Scientist: The target is the pyrin domain of mouse interferon-activable protein 208, and the binder is a nanobody, numbered sequentially rather than by an antibody scheme.

Target sequence: MVNYYKQIVLLSGLEYMNDYNFRALKSLLNHDLKLTKNMQDDYDRIKIADLMEEKFPEDAGLSKLIEVCEDIPELAARVDILRKEMEK

Starting nanobody: EVQLVESGGGLVQPGGSLTLSCAASGFTISDYLMAWYRQAPGKKRELVAFINDVDDIIYMDSVKGRFTISRDNAKNSVYLQMNSLRAEDTAVYYCAARPSGTPGRSWGQGTLVTVSS

Folding the sequences together gives this model.
Amino acid sequence: MVNYYKQIVLLSGLEYMNDYNFRALKSLLNHDLKLTKNMQDDYDRIKIADLMEEKFPEDAGLSKLIEVCEDIPELAARVDILRKEMEK
Amino acid sequence: EVQLVESGGGLVQPGGSLTLSCAASGFTISDYLMAWYRQAPGKKRELVAFINDVDDIIYMDSVKGRFTISRDNAKNSVYLQMNSLRAEDTAVYYCAARPSGTPGRSWGQGTLVTVSS
Repeated sequence: MVNYYKQIVLLSGLEYMNDYNFRALKSLLNHDLKLTKNMQDDYDRIKIADLMEEKFPEDAGLSKLIEVCEDIPELAARVDILRKEMEK
Repeated sequence: EVQLVESGGGLVQPGGSLTLSCAASGFTISDYLMAWYRQAPGKKRELVAFINDVDDIIYMDSVKGRFTISRDNAKNSVYLQMNSLRAEDTAVYYCAARPSGTPGRSWGQGTLVTVSS
């Protein structure tokens, strides 16, 4: 049921973010995911991964996550790991 | 035609304060995520702070507690209040918008902030 790219987004990406960086990520994805204020406040990492799978085909969700993480200096090491996972 | 014009930079002593402004034209800032970035000599451009279209505000760790981002929708402008400035804050500061449904960011000329004794 869970596709390969959703697992990478969730388990290698979102789960490694502290709560503040996860809030930053949701705020940066607001336009891409059409997040209302309530969704941004309430959606946890699993729900965001589900929404990314719904909105982005194939590996596009992982590519978007990498793009957003490049903007956040604290997540720079995570970017390298996500790129390696995407290459597989 | 979309334009973002940064202003308010200058030379300031450590511990000082400065307010940067970003005037937008060609679009309504309240519909977008508005961000401040900075680029120090020899370094990559980095995110500093942003405010999204539902007024969620995020600061990077390096500026938390010292900088305040705000938005004035009537003036279609974004501001960055910088307090307790340090030499490491020396950089060219850029304003950016993340347009809905269109990838990419446009960069203006920026405004230089120099923090020096």

Where do they meet?

Colleague: On a mostly helical target surface that includes Y20, R23, S27, L28, H31, Q40 and D71. Every structure and binding outcome here is predicted, not measured. Each candidate is built on, and compared with, the best design so far, called the template. Substitutions are always in the nanobody, and their contact partners are on the target.

Scientist: D55 in CDR2 has no steady target contact. Is binding preserved, improved or reduced following D55G?

Colleague: Predicted to be preserved, so the template stays. Glycine finds no partner either, suggesting that this side chain contributes little.

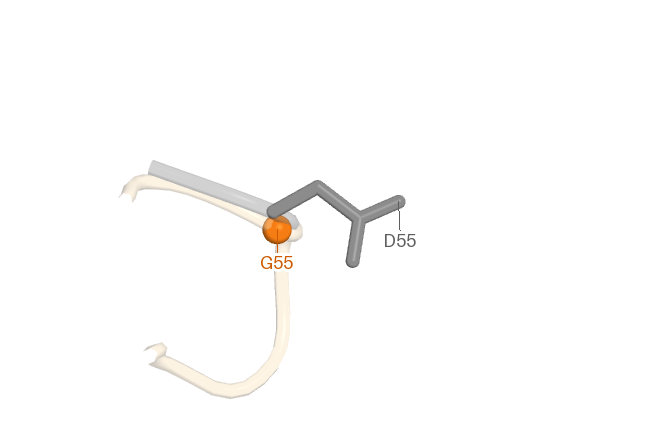
D55G, with no target residue near enough to draw; close-ups show old side chains in gray, new ones in orange and target residues in blue. Dashes in these pictures mark polar contacts in a single prediction; the text goes by what most predictions agree on, which may be fewer bonds.

Scientist: N52 hydrogen-bonds to target Q40, V54 rests against K37, and R98 in CDR3 grazes L28 and V68. Does binding get worse or better with N52Q, V54P and R98Y?

Colleague: Far worse, the predictions say, with no reliable bound arrangement. Proline might distort CDR2, but the three effects cannot be separated.

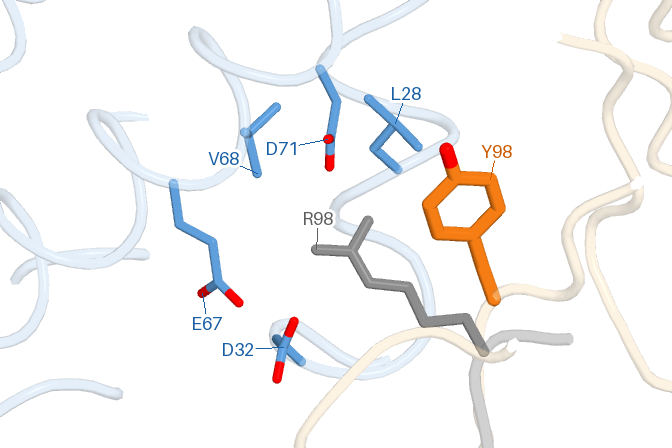
R98Y with target L28, D32, E67, V68 and D71.

Scientist: I58 in CDR2 lies against target Y20, R23 and A24. Is I58G likely to hurt the interaction?

Colleague: No, it is predicted to help greatly, and this becomes the template. Glycine only brushes Y20, while nanobody F50 now covers Y20 and R23 and leaves L28. Framework Y37 gains contact with target P73. Removing bulk may let the nanobody settle better against the helix.

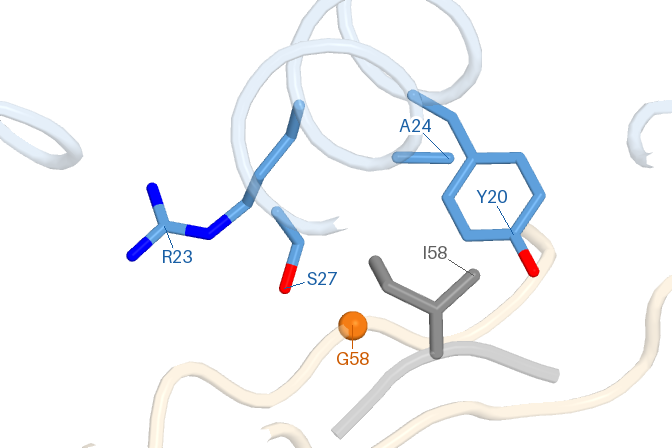
I58G with target Y20, R23, A24 and S27.

Scientist: F50 now covers target Y20, R23, A24 and S27, G58 brushes Y20, and T102 in CDR3 grazes E67. Would F50V, G58L and T102R be a step backward?

Colleague: Yes, predicted binding worsens sharply, and no convincing complex emerges. Shrinking F50 and refilling position 58 are both plausible causes, though neither is isolated.

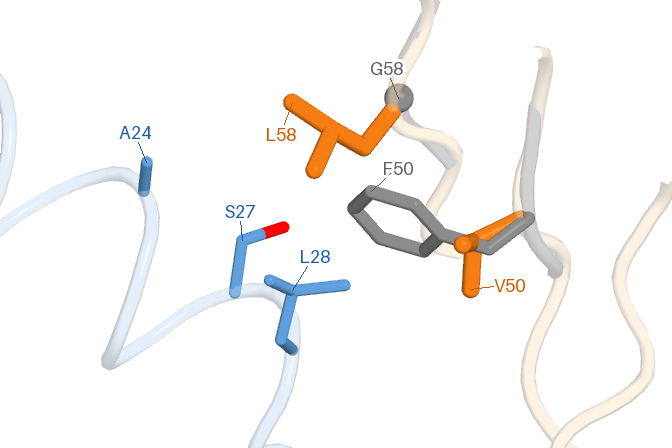
F50V and G58L with target A24, S27 and L28.

Scientist: D56 in CDR2 forms a salt bridge with target R23, hydrogen-bonds to S27 and touches Q40, but sits near the negative D41. Would D56N outcompete the template?

Colleague: Plausibly not; they look evenly matched in the predictions, so D56 stays. Asparagine hydrogen-bonds to K37 and Q40. Those bonds and relief from repulsion may offset the lost salt bridge.

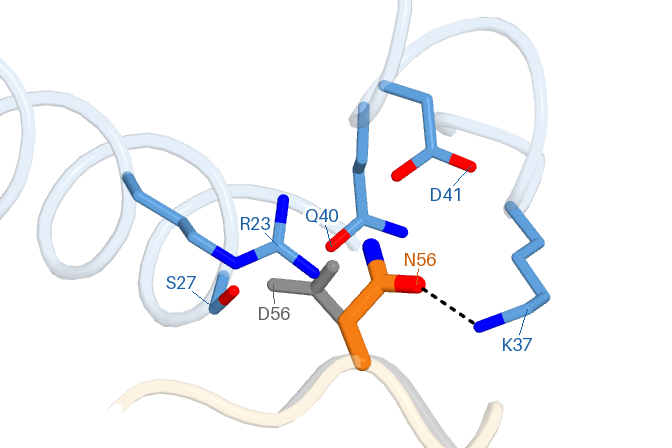
D56N with target R23, S27, K37, Q40 and D41.

Scientist: P103 in CDR3 only skims target E67. Does P103S preserve, improve or reduce binding?

Colleague: It preserves predicted binding and is not adopted. Serine has no lasting contact, which fits a peripheral position.

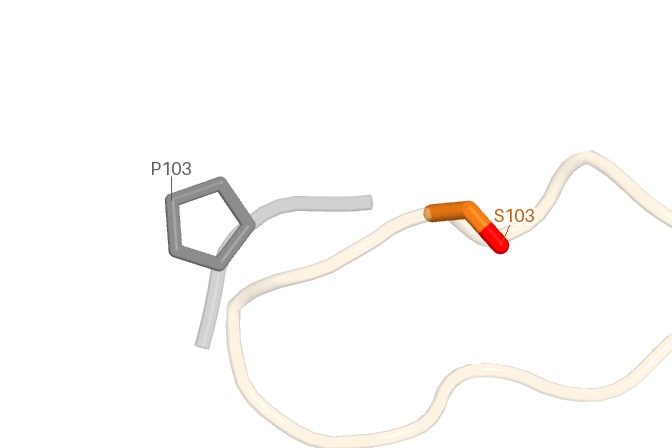
P103S, with no target residue near enough to draw.

Scientist: D31 in CDR1 grazes target H31, F50 covers the patch around A24, and I57 has a backbone hydrogen bond to R23. Is binding worse or better with D31Q, F50V and I57L?

Colleague: Much worse, most likely, as no dependable complex is predicted. F50V appears in both this and an earlier losing candidate, making it a suspect without proving it responsible.

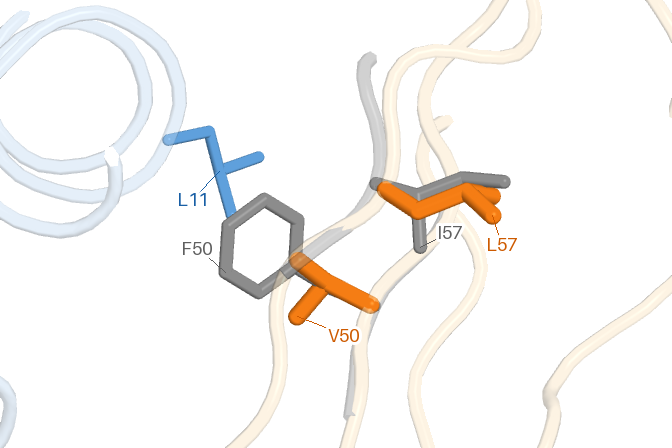
F50V and I57L with target L11.

Scientist: In CDR2, N52 now hydrogen-bonds to target S27 and Q40, V54 rests on K37, and D55 grazes K37. Are N52D, V54I and D55G likely to hurt?

Colleague: No, the predicted interaction stays about the same, and so does the template. Aspartate hydrogen-bonds to S27, N30 and Q40, isoleucine touches K37 and Q40, and glycine has no steady partner. Aspartate resembles asparagine in size and shape, which may let it do the same job.

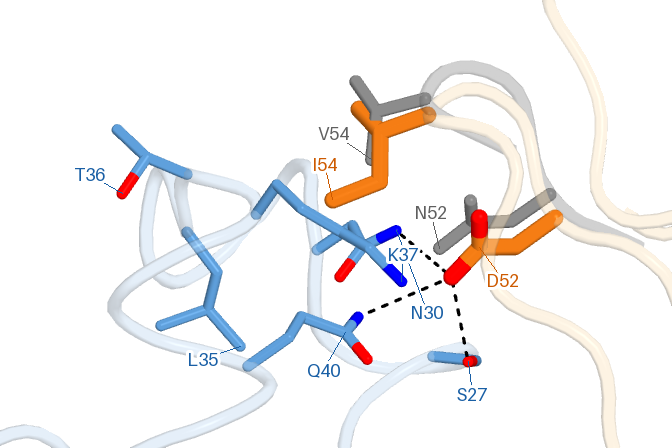
N52D and V54I with target S27, N30, L35, T36, K37 and Q40.

Scientist: Y59 in CDR2 makes only glancing contact with target Y20. Would Y59V be a step backward?

Colleague: Yes, binding is expected to worsen badly, leaving no well-defined placement. That faint contact does not explain the loss; perhaps tyrosine supports the nanobody's own structure.

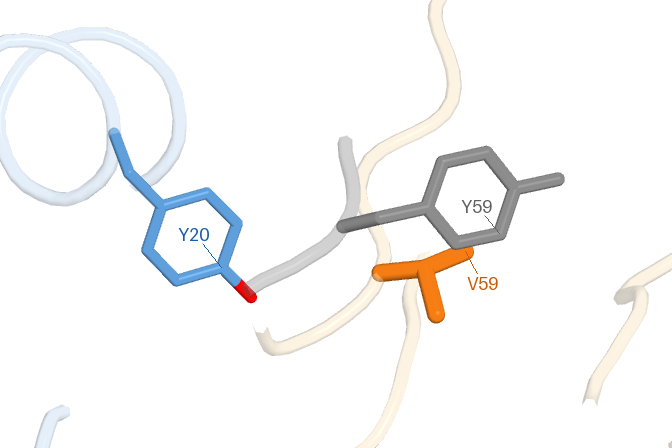
Y59V with target Y20.

Scientist: R105 in CDR3 forms a salt bridge with target D71. Would R105F outcompete the template?

Colleague: No, it is predicted to lose. Phenylalanine lies against L28 and D71, but a neutral ring cannot pair with the acid's charge, and the added packing apparently does not compensate.

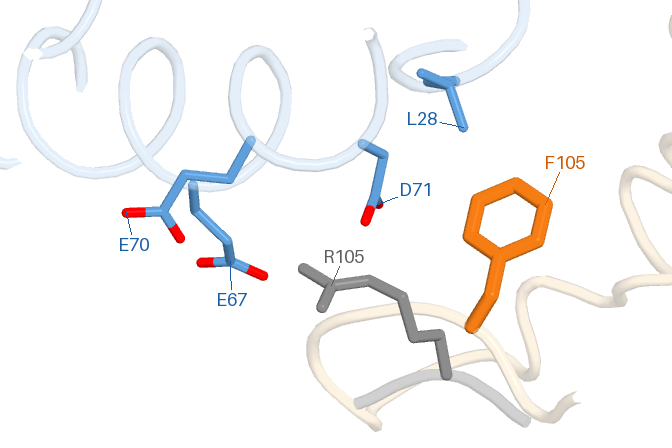
R105F with target L28, E67, E70 and D71.

Scientist: F50 in CDR2 spans target Y20, R23, A24 and S27. Is binding preserved, improved or reduced following F50D alone?

Colleague: Greatly reduced in the predictions, with no trustworthy complex. A small charged group probably cannot replace the ring's broad packing, and is costly to bury. Both F50V candidates also fit a need for bulk here.

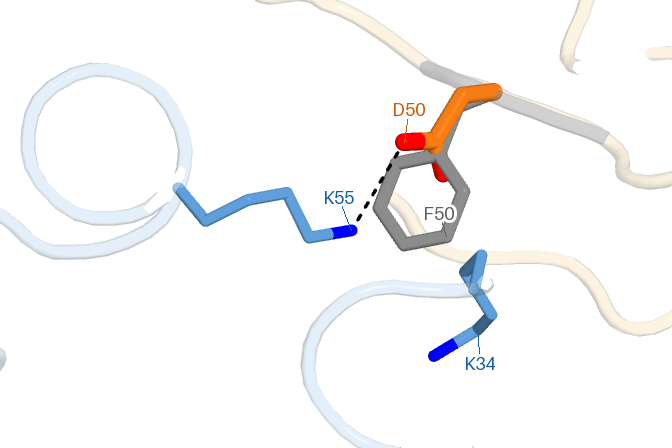
F50D with target K34 and K55.

Scientist: N52 hydrogen-bonds to target Q40 and to both the side chain and backbone of S27. Does binding get worse or better with N52S?

Colleague: Far worse, by prediction. Serine merely brushes S27, and nanobody D53 loses its hold on H31. Since aspartate is tolerated here, serine may simply be too short to reach these partners.

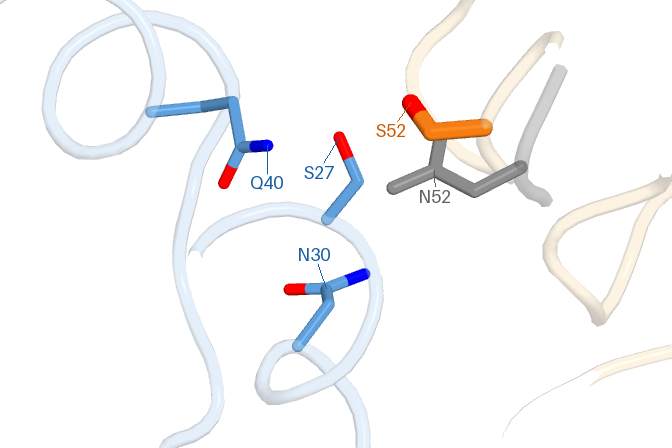
N52S with target S27, N30 and Q40.

Scientist: L33 in CDR1 rests on target S27 and L28, D56 pairs with R23 close to the like-charged D41, and G101 in CDR3 skims D32. Are L33F, D56T and G101S likely to hurt?

Colleague: No, they are predicted to help, and all three enter the template. Phenylalanine keeps leucine's partners, threonine lightly touches R23, S27, K37 and Q40, and serine has no steady contact. Nanobody D31 and D55 gain backbone hydrogen bonds to H31 and K37, though N52 loses some bonding. A larger ring over L28 or less repulsion from D41 could contribute, but no single substitution can be credited.

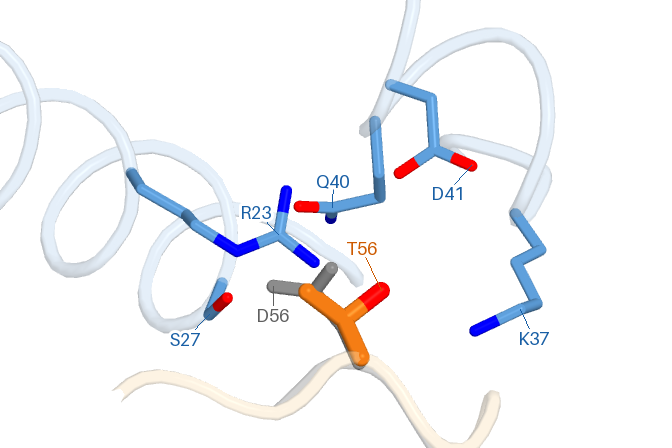
D56T with target R23, S27, K37, Q40 and D41.

Scientist: D53 in CDR2 hydrogen-bonds to target N30 and H31. Would D53K be a step backward?

Colleague: Yes, a large one for predicted binding. Lysine hardly touches either residue. This spot seems to suit a short hydrogen-bond acceptor, whereas lysine is a long, positive donor.

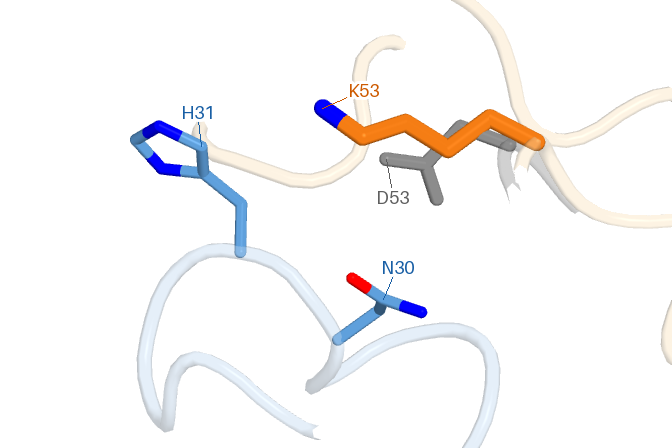
D53K with target N30 and H31.

Scientist: G58 just brushes target Y20 and R23. Would G58I, restoring the starting residue, outcompete the template?

Colleague: No, it is predicted to lose heavily, with no reliable bound arrangement. This mirrors the earlier gain and suggests that the fit leaves no room for a bulky side chain here.

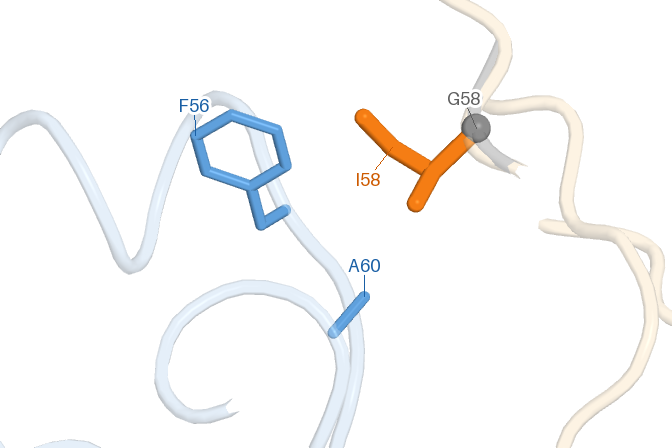
G58I with target F56 and A60.

Scientist: R98 in CDR3 now lies on target L28 and V68 and forms salt bridges with E67 and D71. Does R98H preserve, improve or reduce binding?

Colleague: Predicted binding is preserved, and arginine stays. Histidine touches L28 and hydrogen-bonds to D71, while nanobody S100 gains a bond to H31. These may make up for the salt bridges.

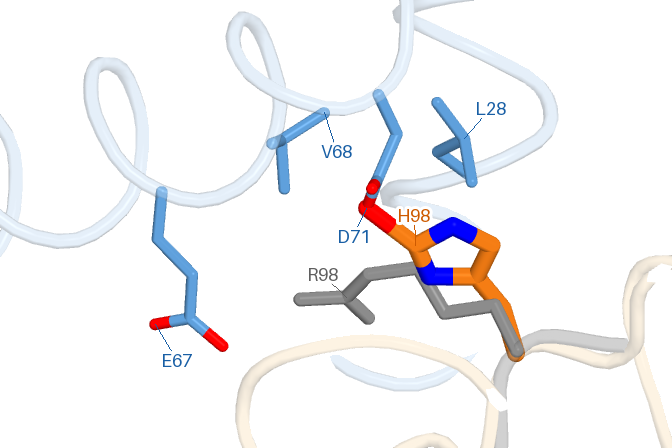
R98H with target L28, E67, V68 and D71.

Scientist: F33 covers target S27 and L28, T56 grazes R23, S27, K37 and Q40, and R105 pairs with D71. Is binding worse or better with F33L, T56N and R105F?

Colleague: Much worse, as modelled. Leucine keeps the same partners, asparagine hydrogen-bonds to R23, S27 and Q40, and F105 touches D71 without a salt bridge. R105F is already unfavorable alone, and the smaller residue at 33 may add to the loss.

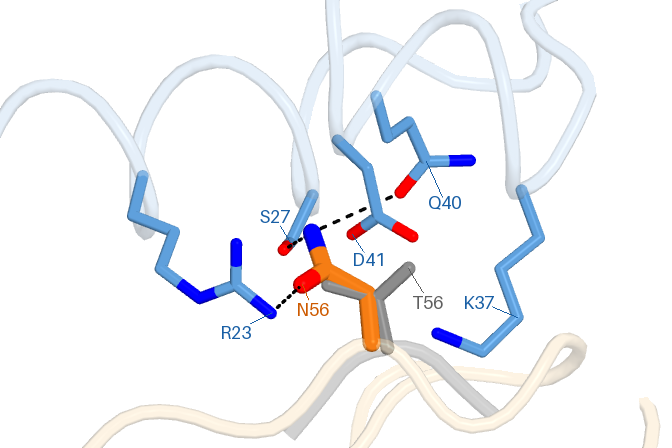
T56N with target R23, S27, K37, Q40 and D41.

Scientist: Starting from those same light contacts of T56, is T56N by itself likely to hurt?

Colleague: No, the predicted interaction stays the same, and threonine remains. Asparagine touches R23 and Q40 and hydrogen-bonds to S27. That points to F33L, R105F or the combination as the source of the previous loss.

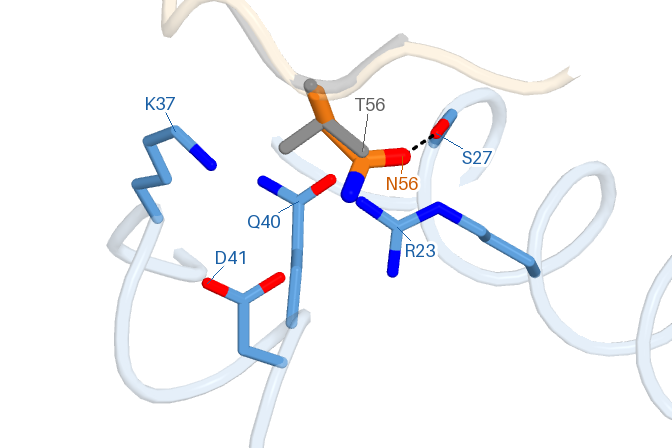
T56N alone with target R23, S27, K37, Q40 and D41.

Scientist: D31 in CDR1 has a backbone hydrogen bond to target H31. Would D31N be a step backward?

Colleague: No, it is a slight predicted step forward, and becomes the template. Asparagine only grazes H31, while nanobody N52 and T56 gain hydrogen bonds to Q40. Any benefit seems indirect, as the local contact does not explain it.

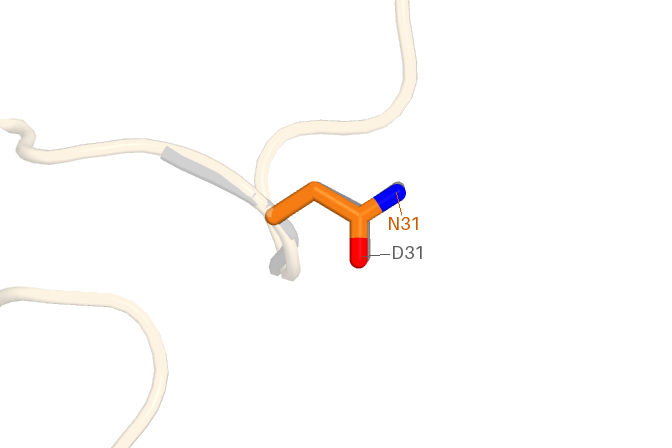
D31N, with no target residue near enough to draw.

Scientist: Which design is best overall?

Colleague: That last one, carrying D31N, L33F, D56T, I58G and G101S. It is predicted to bind far better than the start, with a confidently modelled interface.

Final nanobody: EVQLVESGGGLVQPGGSLTLSCAASGFTISNYFMAWYRQAPGKKRELVAFINDVDTIGYMDSVKGRFTISRDNAKNSVYLQMNSLRAEDTAVYYCAARPSSTPGRSWGQGTLVTVSS

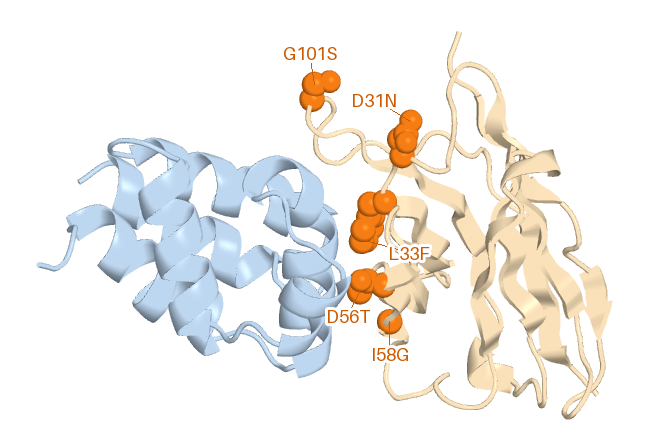
The final complex, with the target pale blue, the nanobody pale orange and side chains that differ from the start as orange spheres.

Scientist: So what does this target want from a binder?

Colleague: The predictions favor a broad ring at nanobody position 50 against the target helix from Y20 to S27, with glycine at 58 apparently making room. They favor asparagine or a similarly sized acceptor at 52 for S27 and Q40, aspartate at 53 for N30 and H31, and a hydrophobic residue at 33 over L28. Around target E67, D71 and P73, the best design uses framework Y37 and CDR3 R98, though histidine also serves at 98. Position 56 accepts small polar residues, while 55 and 103 look tolerant.

They disfavor bulk at 58, a small or charged residue at 50, serine at 52, lysine at 53, valine in place of Y59, and phenylalanine in place of R105.